# Fitting a minibinder to a restriction enzyme domain

The binder covers a mostly helical surface, bordered by loops and a strand, on a Type I restriction enzyme R protein N-terminal domain-containing protein from the Terrabacteria group.

Target sequence: MATKSYFRYWDLLVENSDGKPILIVEVKGKTNTSSEWASKLRRNILAHDSLPKTPYFLIVFPDKFYLWTDSKVGQNDREVKAGEPNYIVDAFPILKPYLTKAEVTVDHLTGQSLELIVASWLGGLIHSDQPSEDLDKSQSWLIDSGLYADLVGGKIEYEAVA

Starting binder: NRRRLRRLLRRMKRRIKRGFKEFRRRYPGEPYPFELMIIAFLLVEKLLFEVEEEEEEDDDDDDEEV

Backbone model:
């Protein structure tokens, strides 16, 4: 069996309740990444792809999430470049309910399974039936970044139109 | 046998994934029990990983191999 190059990005595009793109999510099955590696990956995605401009960019690995935010208060439209992530977050608290119930470890996750978990997690945030604005402390970055408020009432597009 | 199981697991994986897309399309905003489907998908992937062994036999280097 020949080595298959999976250069296709697993792109989730999230739109807010007004239908405007707000978040691009890239999901990879690689672990033990660095913020430098993640920043390089983001830069490559933004350089080779005509993705919509979004104020948030999330790269998900099985062990860490990396979030870049554009300031919504300033003119940061052209500053979406290779920069340091604004948040680096342990993935495990988000993944744990799924991993525990399936009795799998992070090592068993593929990009496909990780994407499904992420879509389920984002769907829970989007559908606004979460009456508690008291997110767990492990998820405070969603509030601090402004992403949580923008997700509510939105929707996920599983195949971003390039 | 393992080849048959692998084909079955790959088919199950595709059907689960298609089910997610169909539910999302039909019921936007509805919280379907995604957790159960995700758990099933994870289990199928774990079983596929164990059946395929395409990576190699790295576990053959365990020092405690009897």
């Amino acid at each position: 069996m020949a080595t298959k190059s999976y250069f296709r990005y697993w792109d989730l595009l999230v739109e807010n309740s007004d239908g405007k793109p707000i978040l691009i999510v890239e999901v990879k099955g690689k672990t033990n990444t660095s913020s430098e590696w993640a920043s390089k990956l983001r830069r490559n995605i933004l350089a080779h792809d005509s993705l919509p401009k979004t104020p948030y960019f999330l790269i998900v690995f099985p062990d860490k999430f990396y979030l870049w935010t554009d300031s919504k208060v300033g003119q940061n439209d052209r500053e979406v470049k290779a920069g340091e992530p604004n948040y680096i977050v342990d993935a495990f608290p988000i993944l744990k309910p799924y991993l525990t119930k399936a009795e799998v470890t992070v090592d068993h996750l593929t990009g496909q399974s990780l994407e499904l978990i992420v879509a389920s997690w984002l769907g829970g945030l989007i559908h606004s039936d979460q009456p508690s604005e008291d997110l767990d402390k492990s998820q405070s970055w969603l509030i601090d970044s402004g992403l949580y408020a923008d997700l509510v009432g939105g929707k996920i597009e599983y195949e971003a139109v390039a | 046998n393992r080849r048959r199981l692998r084909r079955l697991l790959r088919r199950m994986k595709r059907r689960i994934k298609r089910g997610f897309k169909e539910f999302r399309r039909r019921y936007p905003g509805e919280p379907y029990p995604f957790e159960l489907m995700i758990i099933a998908f994870l289990l199928v992937e774990k079983l596929l990983f164990e059946v395929e062994e395409e990576e190699e036999e790295d576990d053959d280097d365990d020092d405690e191999e009897v």

Every structure and binding outcome here comes from computation rather than experiment. Each round mutates the template, the best design so far. The binder has 66 residues, so all higher numbers belong to the target.

## 1. What does p.Lys21Arg + p.Arg24Leu + p.Ile38Val + p.Phe49Trp do?

The modelled interface improves greatly, and this becomes the template. The starting binder has no reliable placement. Now, on binder helix 1, Arg21 meets target Tyr158 and Leu24 covers Ile156 and Tyr158. On helix 2, Val38 nestles among Tyr98, Leu116 and Ile117, while Trp49 rests against His108. Leucine and valine plausibly suit these nonpolar patches, but no mutation is tested alone.

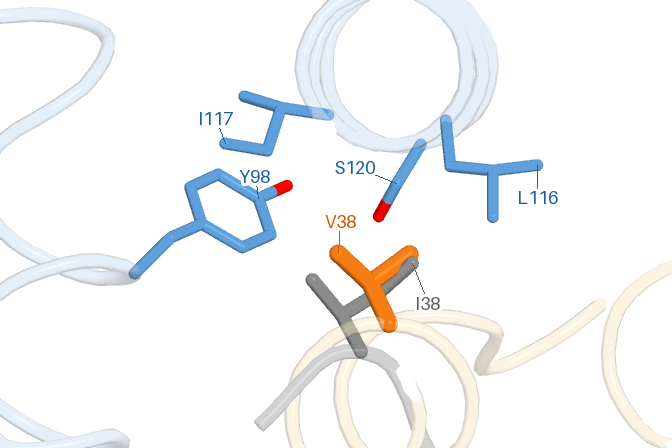
Binder p.Ile38Val (old side chain gray, new orange) beside target Tyr98, Leu116 and Ile117 (blue). Each close-up shows one of several predicted models, with close polar atoms joined by dashes; a bond that most other predictions lack is treated as absent in the text.

## 2. How does p.Phe20His + p.Arg21Glu + p.Leu24Lys + p.Pro28Arg fare?

It is a large predicted loss, leaving the binder's placement uncertain. In the template, Phe20 lies on Leu116 and Ala119, Arg21 and Leu24 share Tyr158, and Pro28 touches Lys155. Polar replacements at 20 and 24 probably match this hydrophobic surface poorly.

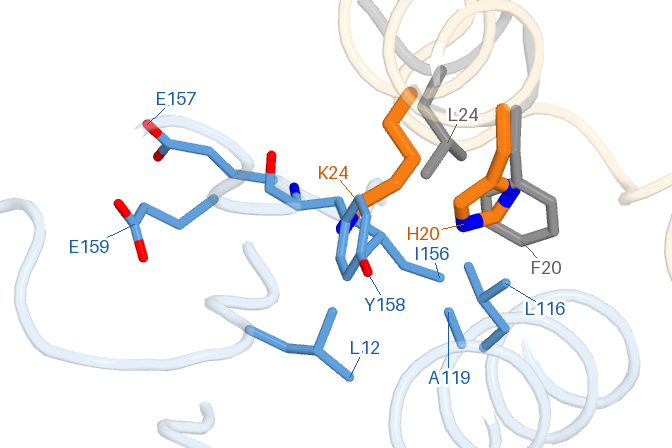
Binder p.Leu24Lys + p.Phe20His, overlaid on the earlier pose, near target Leu116, Ala119, Ile156 and Tyr158.

## 3. What follows from p.Glu30Asp + p.Lys46Tyr?

The pair is predicted to be harmful. Position 30 loses its backbone hydrogen bond to His127. Tyr46 keeps Val104 and reaches His108, but gives up lysine's hydrogen bond to the Glu103 backbone. The added packing apparently cannot offset these bonds and contacts lost elsewhere.

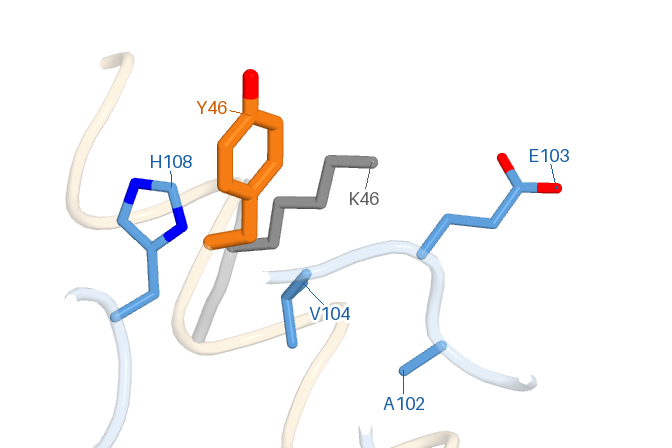
Binder p.Lys46Tyr with target Glu103, Val104 and His108.

## 4. What about p.Phe20Leu + p.Glu30Asp + p.Glu35Asp + p.Glu45Gln?

This variant is far inferior by the score and cannot be placed reliably. The template's Glu35 forms a salt bridge with Lys101, and Glu45 hydrogen-bonds to Thr110 and Ser113. Even conservative mutations alter reach or charge, which may matter here.

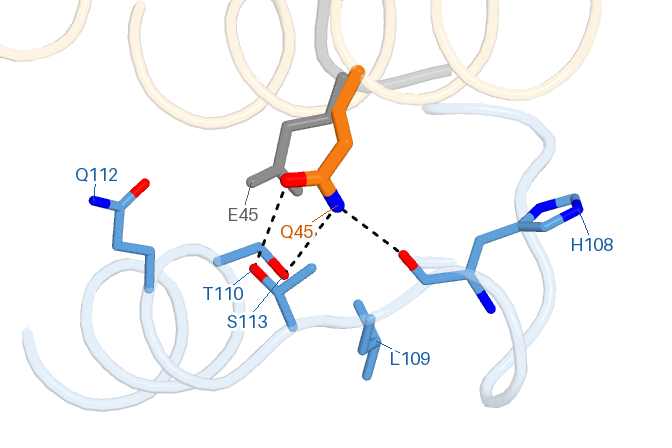
Binder p.Glu45Gln near target Thr110 and Ser113.

## 5. How does p.Phe20Leu + p.Phe34Tyr + p.Leu43Glu + p.Glu45His compare?

The modelled interface deteriorates sharply. Leu20 loses Ala119, although Tyr34 spreads onto it and Leu116. His45 trades Thr110 and Ser113 for His108, and Glu43 puts a charge against nonpolar Ala102. The new contacts seem poor substitutes for the old.

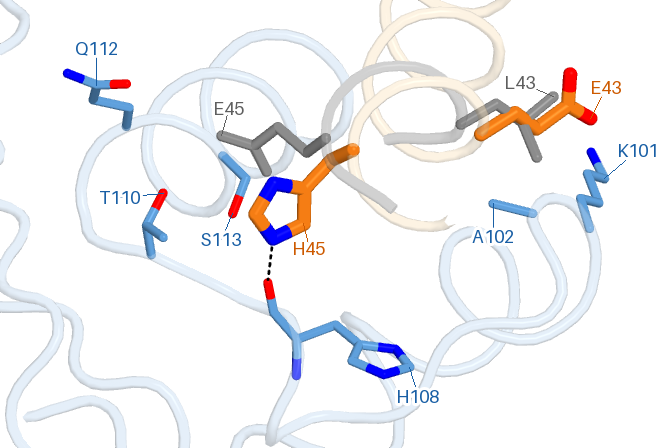
Binder p.Glu45His + p.Leu43Glu with target Ala102, His108, Thr110 and Ser113.

## 6. What happens with p.Glu30Asp + p.Pro31Gly + p.Tyr32Gln + p.Glu45Phe?

A large predicted loss follows, with no dependable pose. Three mutations alter residues that meet His127, while the Phe45 side chain cannot make glutamate's hydrogen bonds. Either site could be responsible.

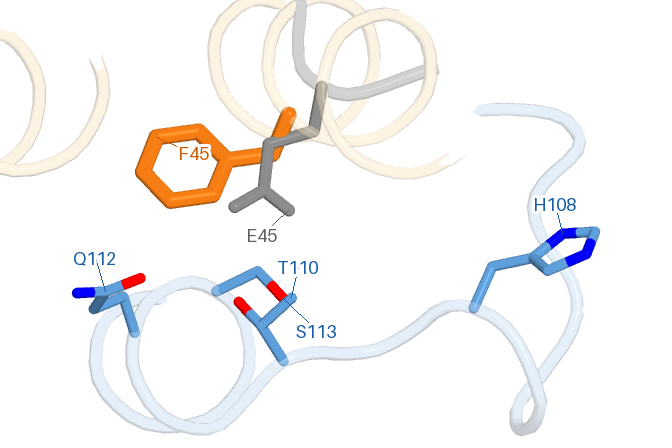
Binder p.Glu45Phe near target Thr110 and Ser113.

## 7. What does p.Lys13Glu + p.Phe20Met + p.Phe34Ile + p.Leu43Gln change?

The result is inferior by the score. Met20 keeps Leu116 but misses Ala119, perhaps for want of a broad ring. Position 13 loses a faint contact with Gln112, while Ile34 and Gln43 retain Ser120 and Ala102, respectively. Leu24 and Glu35 also lose packing.

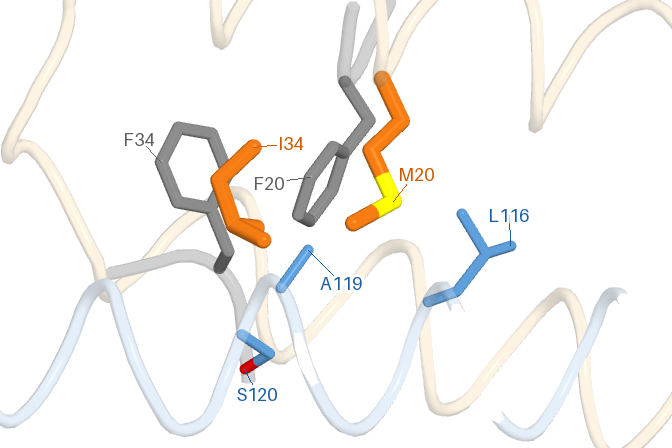
Binder p.Phe20Met + p.Phe34Ile with target Leu116, Ala119 and Ser120.

## 8. How does p.Lys17Arg + p.Phe34Leu + p.Leu43Ile + p.Asp59Gly fare?

It is a predicted gain, and all four mutations enter the template. Where Lys17 touched Tyr158, Arg17 lies along Gln112 and forms a salt bridge with Glu115, a possible contributor. Leu34 only grazes Ser120, Ile43 keeps Ala102, and position 59 still has no lasting contact.

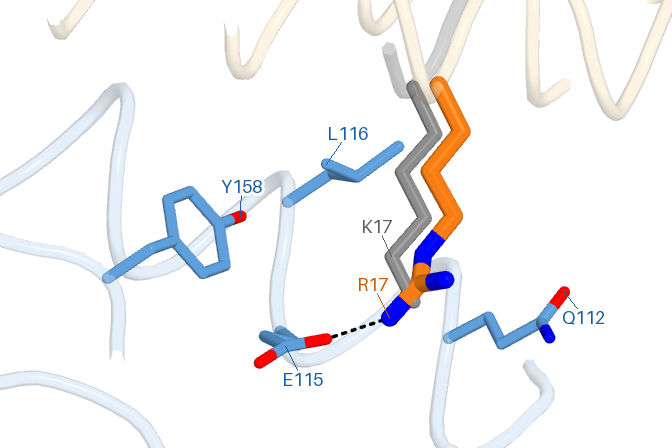
Binder p.Lys17Arg with target Gln112, Glu115 and Tyr158.

## 9. What follows from p.Arg17Glu + p.Arg21Asp + p.Leu24Ala + p.Pro31Phe?

The set is predicted to be very harmful. Glu17 hydrogen-bonds to Gln112 but loses the salt bridge, and both new acids may repel Glu115. Asp21 and Ala24 let go of the patch around Tyr158. Phe31 exchanges His127 for Ser120, Gly123 and Gly124.

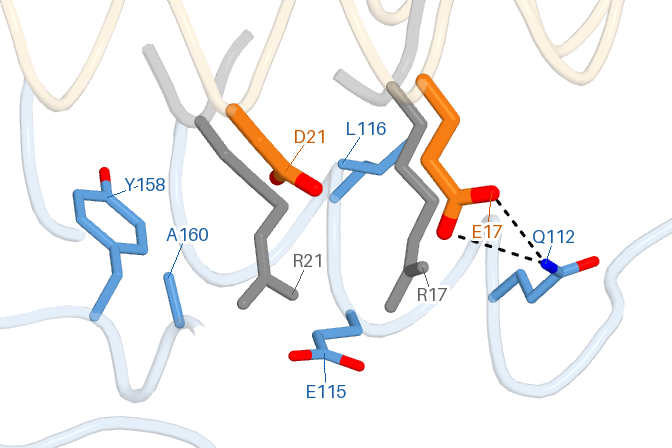
Binder p.Arg17Glu + p.Arg21Asp with target Gln112, Glu115 and Tyr158.

## 10. What happens with p.Pro31Leu + p.Phe41His?

This design is superior by the score and becomes the template. Leu31 keeps proline's His127 contact and adds Gly123 and Gly124, whose lack of side chains probably leaves room for leucine. His41 preserves ring packing against Gln112, Ser113 and Leu116 and adds a hydrogen bond to Ser113. Lys13 also gains one to Gln112.

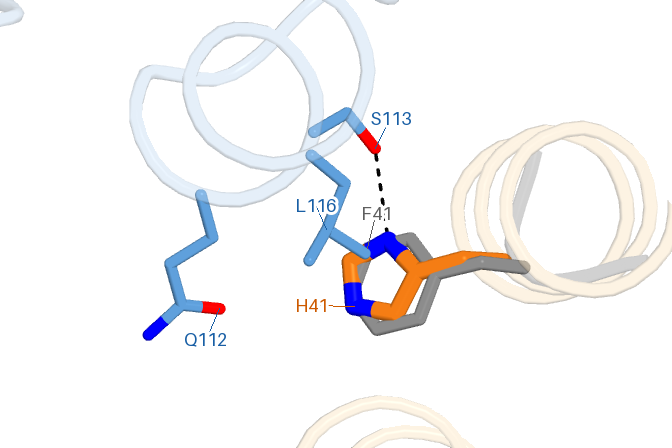
Binder p.Phe41His with target Gln112, Ser113 and Leu116.

## 11. What about p.Lys13Leu + p.Phe20Leu + p.Leu24Met + p.Pro28Arg?

The modelled interface deteriorates severely. All four positions disengage, losing hydrogen bonds to Gln112 and His127 and packing against Leu116, Ala119, Ile156 and Tyr158. Arg17 and Arg21 shed contacts too, suggesting that hydrophobicity alone does not seat helix 1.

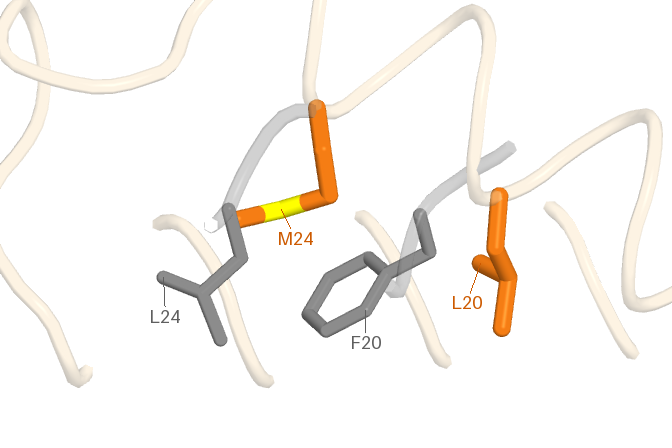
Binder p.Phe20Leu + p.Leu24Met, with the old binder overlaid on the new pose and no target residue near enough to draw.

## 12. How does p.Lys13His + p.Arg21Asn + p.Gly29Ser + p.Leu31Asn compare?

By the score, it is far inferior. His13 loses the Gln112 hydrogen bond, Asn21 loses the salt bridge that Arg21 now makes with Glu115, and Asn31 uncovers both glycines. Ser29 gains a backbone hydrogen bond to His127, seemingly too little compensation.

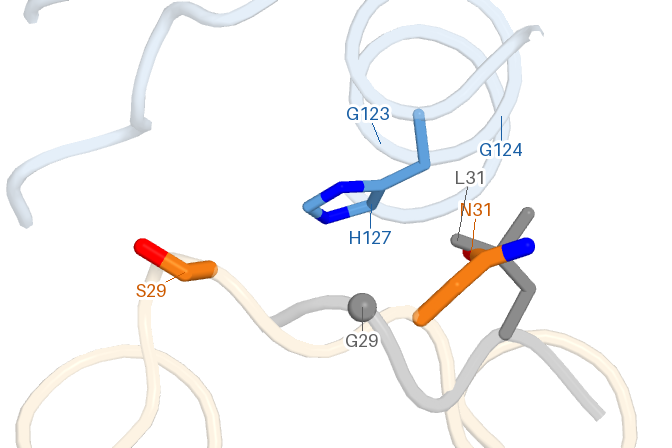
Binder p.Leu31Asn + p.Gly29Ser with target Gly123, Gly124 and His127.

## 13. What does p.Gly19Ala + p.Leu31Gln + p.Glu45Arg + p.Trp49Phe do?

It brings a predicted loss. Gln31 keeps the glycines and bonds to the Ser120 backbone, but leaves His127. Arg45 touches Thr110 without glutamate's hydrogen bonds, perhaps because this site prefers an acceptor. Phe49 retains His108, and position 19 stays out of contact.

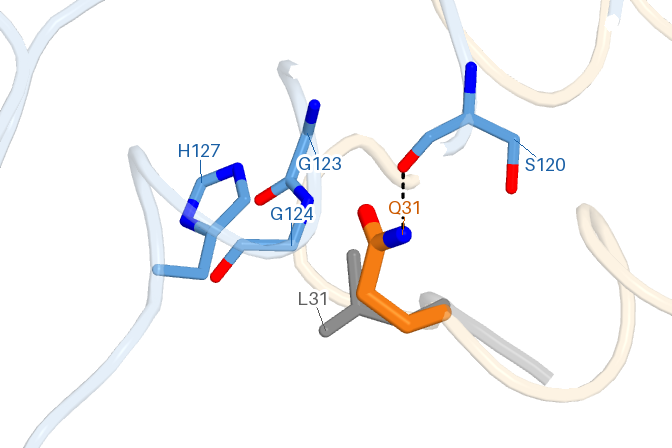
Binder p.Leu31Gln with target Ser120, Gly123, Gly124 and His127.

## 14. What comes of p.Phe20Ile + p.Leu24His + p.Val38Thr + p.Leu42Phe?

The predicted loss is large, and no trustworthy pose emerges. His24 and Thr38 bring polarity to hydrophobic patches, and Ile20 removes a ring. Phe42 may crowd the space leucine fills between Tyr98, Ala102 and Ser113.

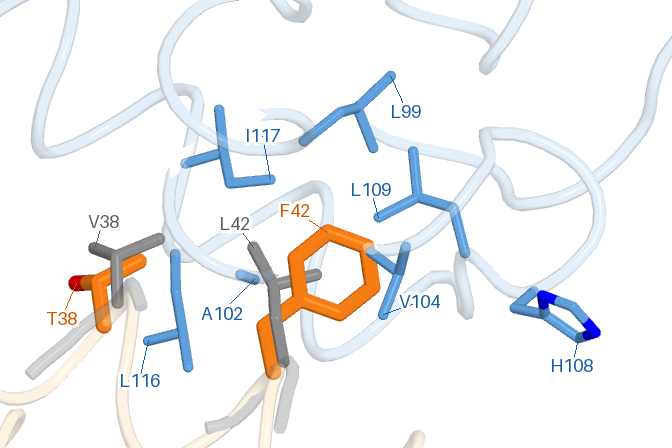
Binder p.Leu42Phe + p.Val38Thr near target Ala102, Leu109, Leu116 and Ile117.

## 15. How does p.Phe20Leu + p.Gly29Ser + p.Ile39Ser + p.Glu45Met fare?

These mutations are predicted to be strongly harmful, leaving the pose unresolved. Serine probably cannot cover Lys101 and Ala102 as Ile39 does, Met45 lacks a carboxylate for the target's hydroxyls, and the Phe20 ring is again missing.

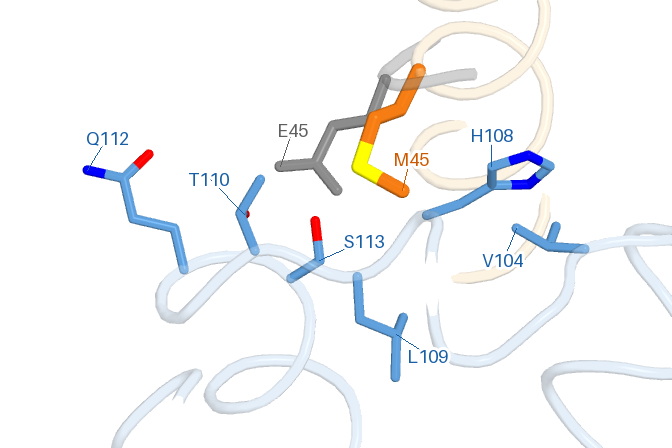
Binder p.Glu45Met near target Thr110 and Ser113.

## 16. What does p.Lys13His + p.Phe20Leu + p.Arg21Gln + p.Pro28Ser change?

The modelled interface deteriorates greatly. The binder shifts, and all four positions lose their partners, including Gln112, Leu116, Glu115 and His127. Unchanged Leu24 also leaves Ile156 and Tyr158, so the helix 1 contacts appear interdependent.

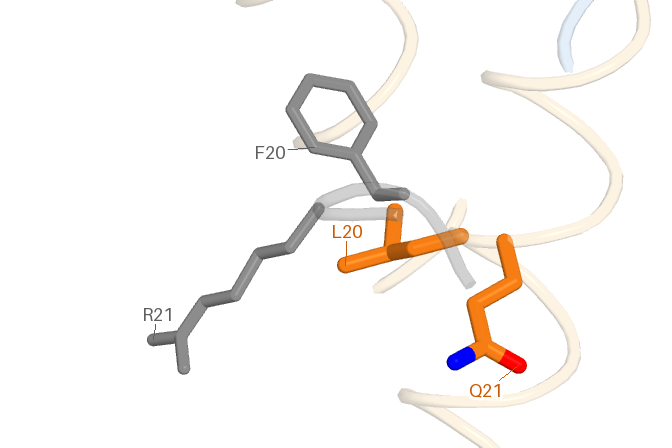
Binder p.Phe20Leu + p.Arg21Gln, with the old binder overlaid on the new pose and no target residue within drawing range.

## 17. What follows from p.Pro28Asp + p.Ile39Ala + p.Ile43Met + p.Glu45Asn?

The outcome is a large predicted loss. Asp28 merely brushes His127, and Ala39 loses Ala102, which Met43 still touches. Asn45 bonds to the His108 backbone instead of Thr110 and Ser113. Reduced reach at 39 and 45 may contribute.

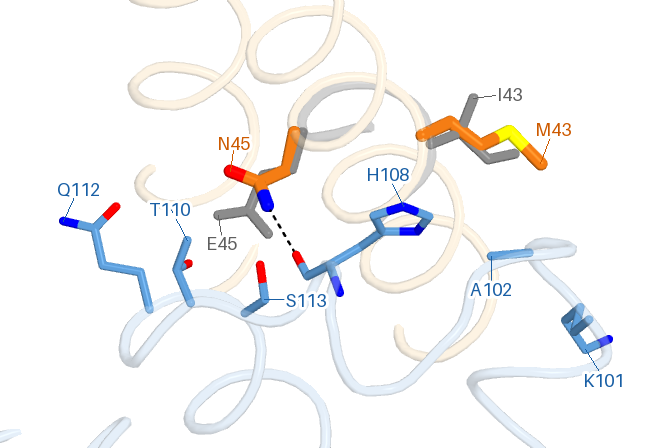
Binder p.Glu45Asn + p.Ile43Met with target Ala102, His108, Thr110 and Ser113.

## 18. What happens with p.His41Phe + p.Val66Asp?

The pair is predicted to be harmless but brings no gain, so the template stays. Phe41 keeps histidine's packing without its Ser113 hydrogen bond, and position 66 remains disengaged. That bond seems dispensable, which points tentatively to Leu31 as the source of the gain in round 10.

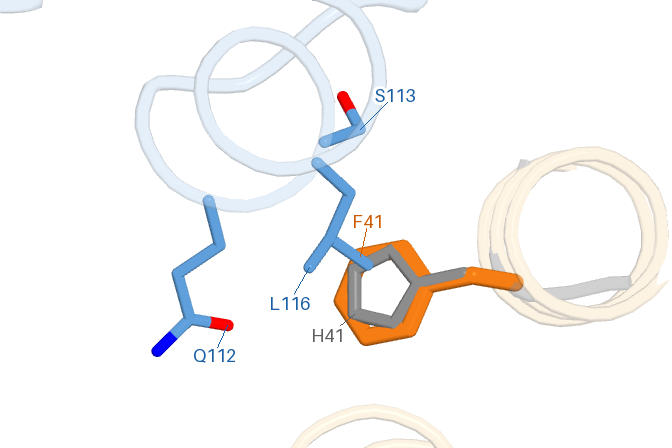
Binder p.His41Phe with target Gln112, Ser113 and Leu116.

## The resulting design

The best design comes from round 10 and carries the mutations of rounds 1, 8 and 10. It is far superior to the start by the score, with a confidently predicted interface.

Final binder: NRRRLRRLLRRMKRRIRRGFREFLRRYPGELYPLELMVIAHLIVEKLLWEVEEEEEEDGDDDDEEV

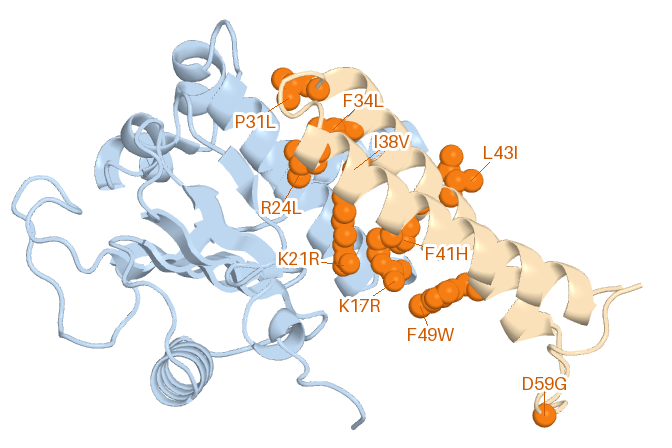
The final complex, with the target pale blue, the binder pale orange and side chains that differ from the start as orange spheres.

## What this target wants

On binder helix 1, the predictions favor phenylalanine at 20 and leucine at 24, covering target Leu116, Ala119, Ile156 and Tyr158. Long, basic side chains at 13, 17 and 21 suit Gln112 and Glu115.

On helix 2, they favor leucine at 31 over the glycines and His127, and aliphatic residues at 38, 39, 42 and 43 around Tyr98, Ala102 and Ile117. Either tested ring serves at 41, and Trp49 covers His108. Polar contacts frame this core: Glu35 with Lys101, Lys46 with the Glu103 backbone, and Glu45 with Thr110 and Ser113.

Because mutations come in groups, these preferences are inferences. Still, every variant that replaces Phe20 or Glu45 is a predicted loss. The predictions favor keeping both, while avoiding acids near Glu115 and polar or undersized side chains on the hydrophobic patches.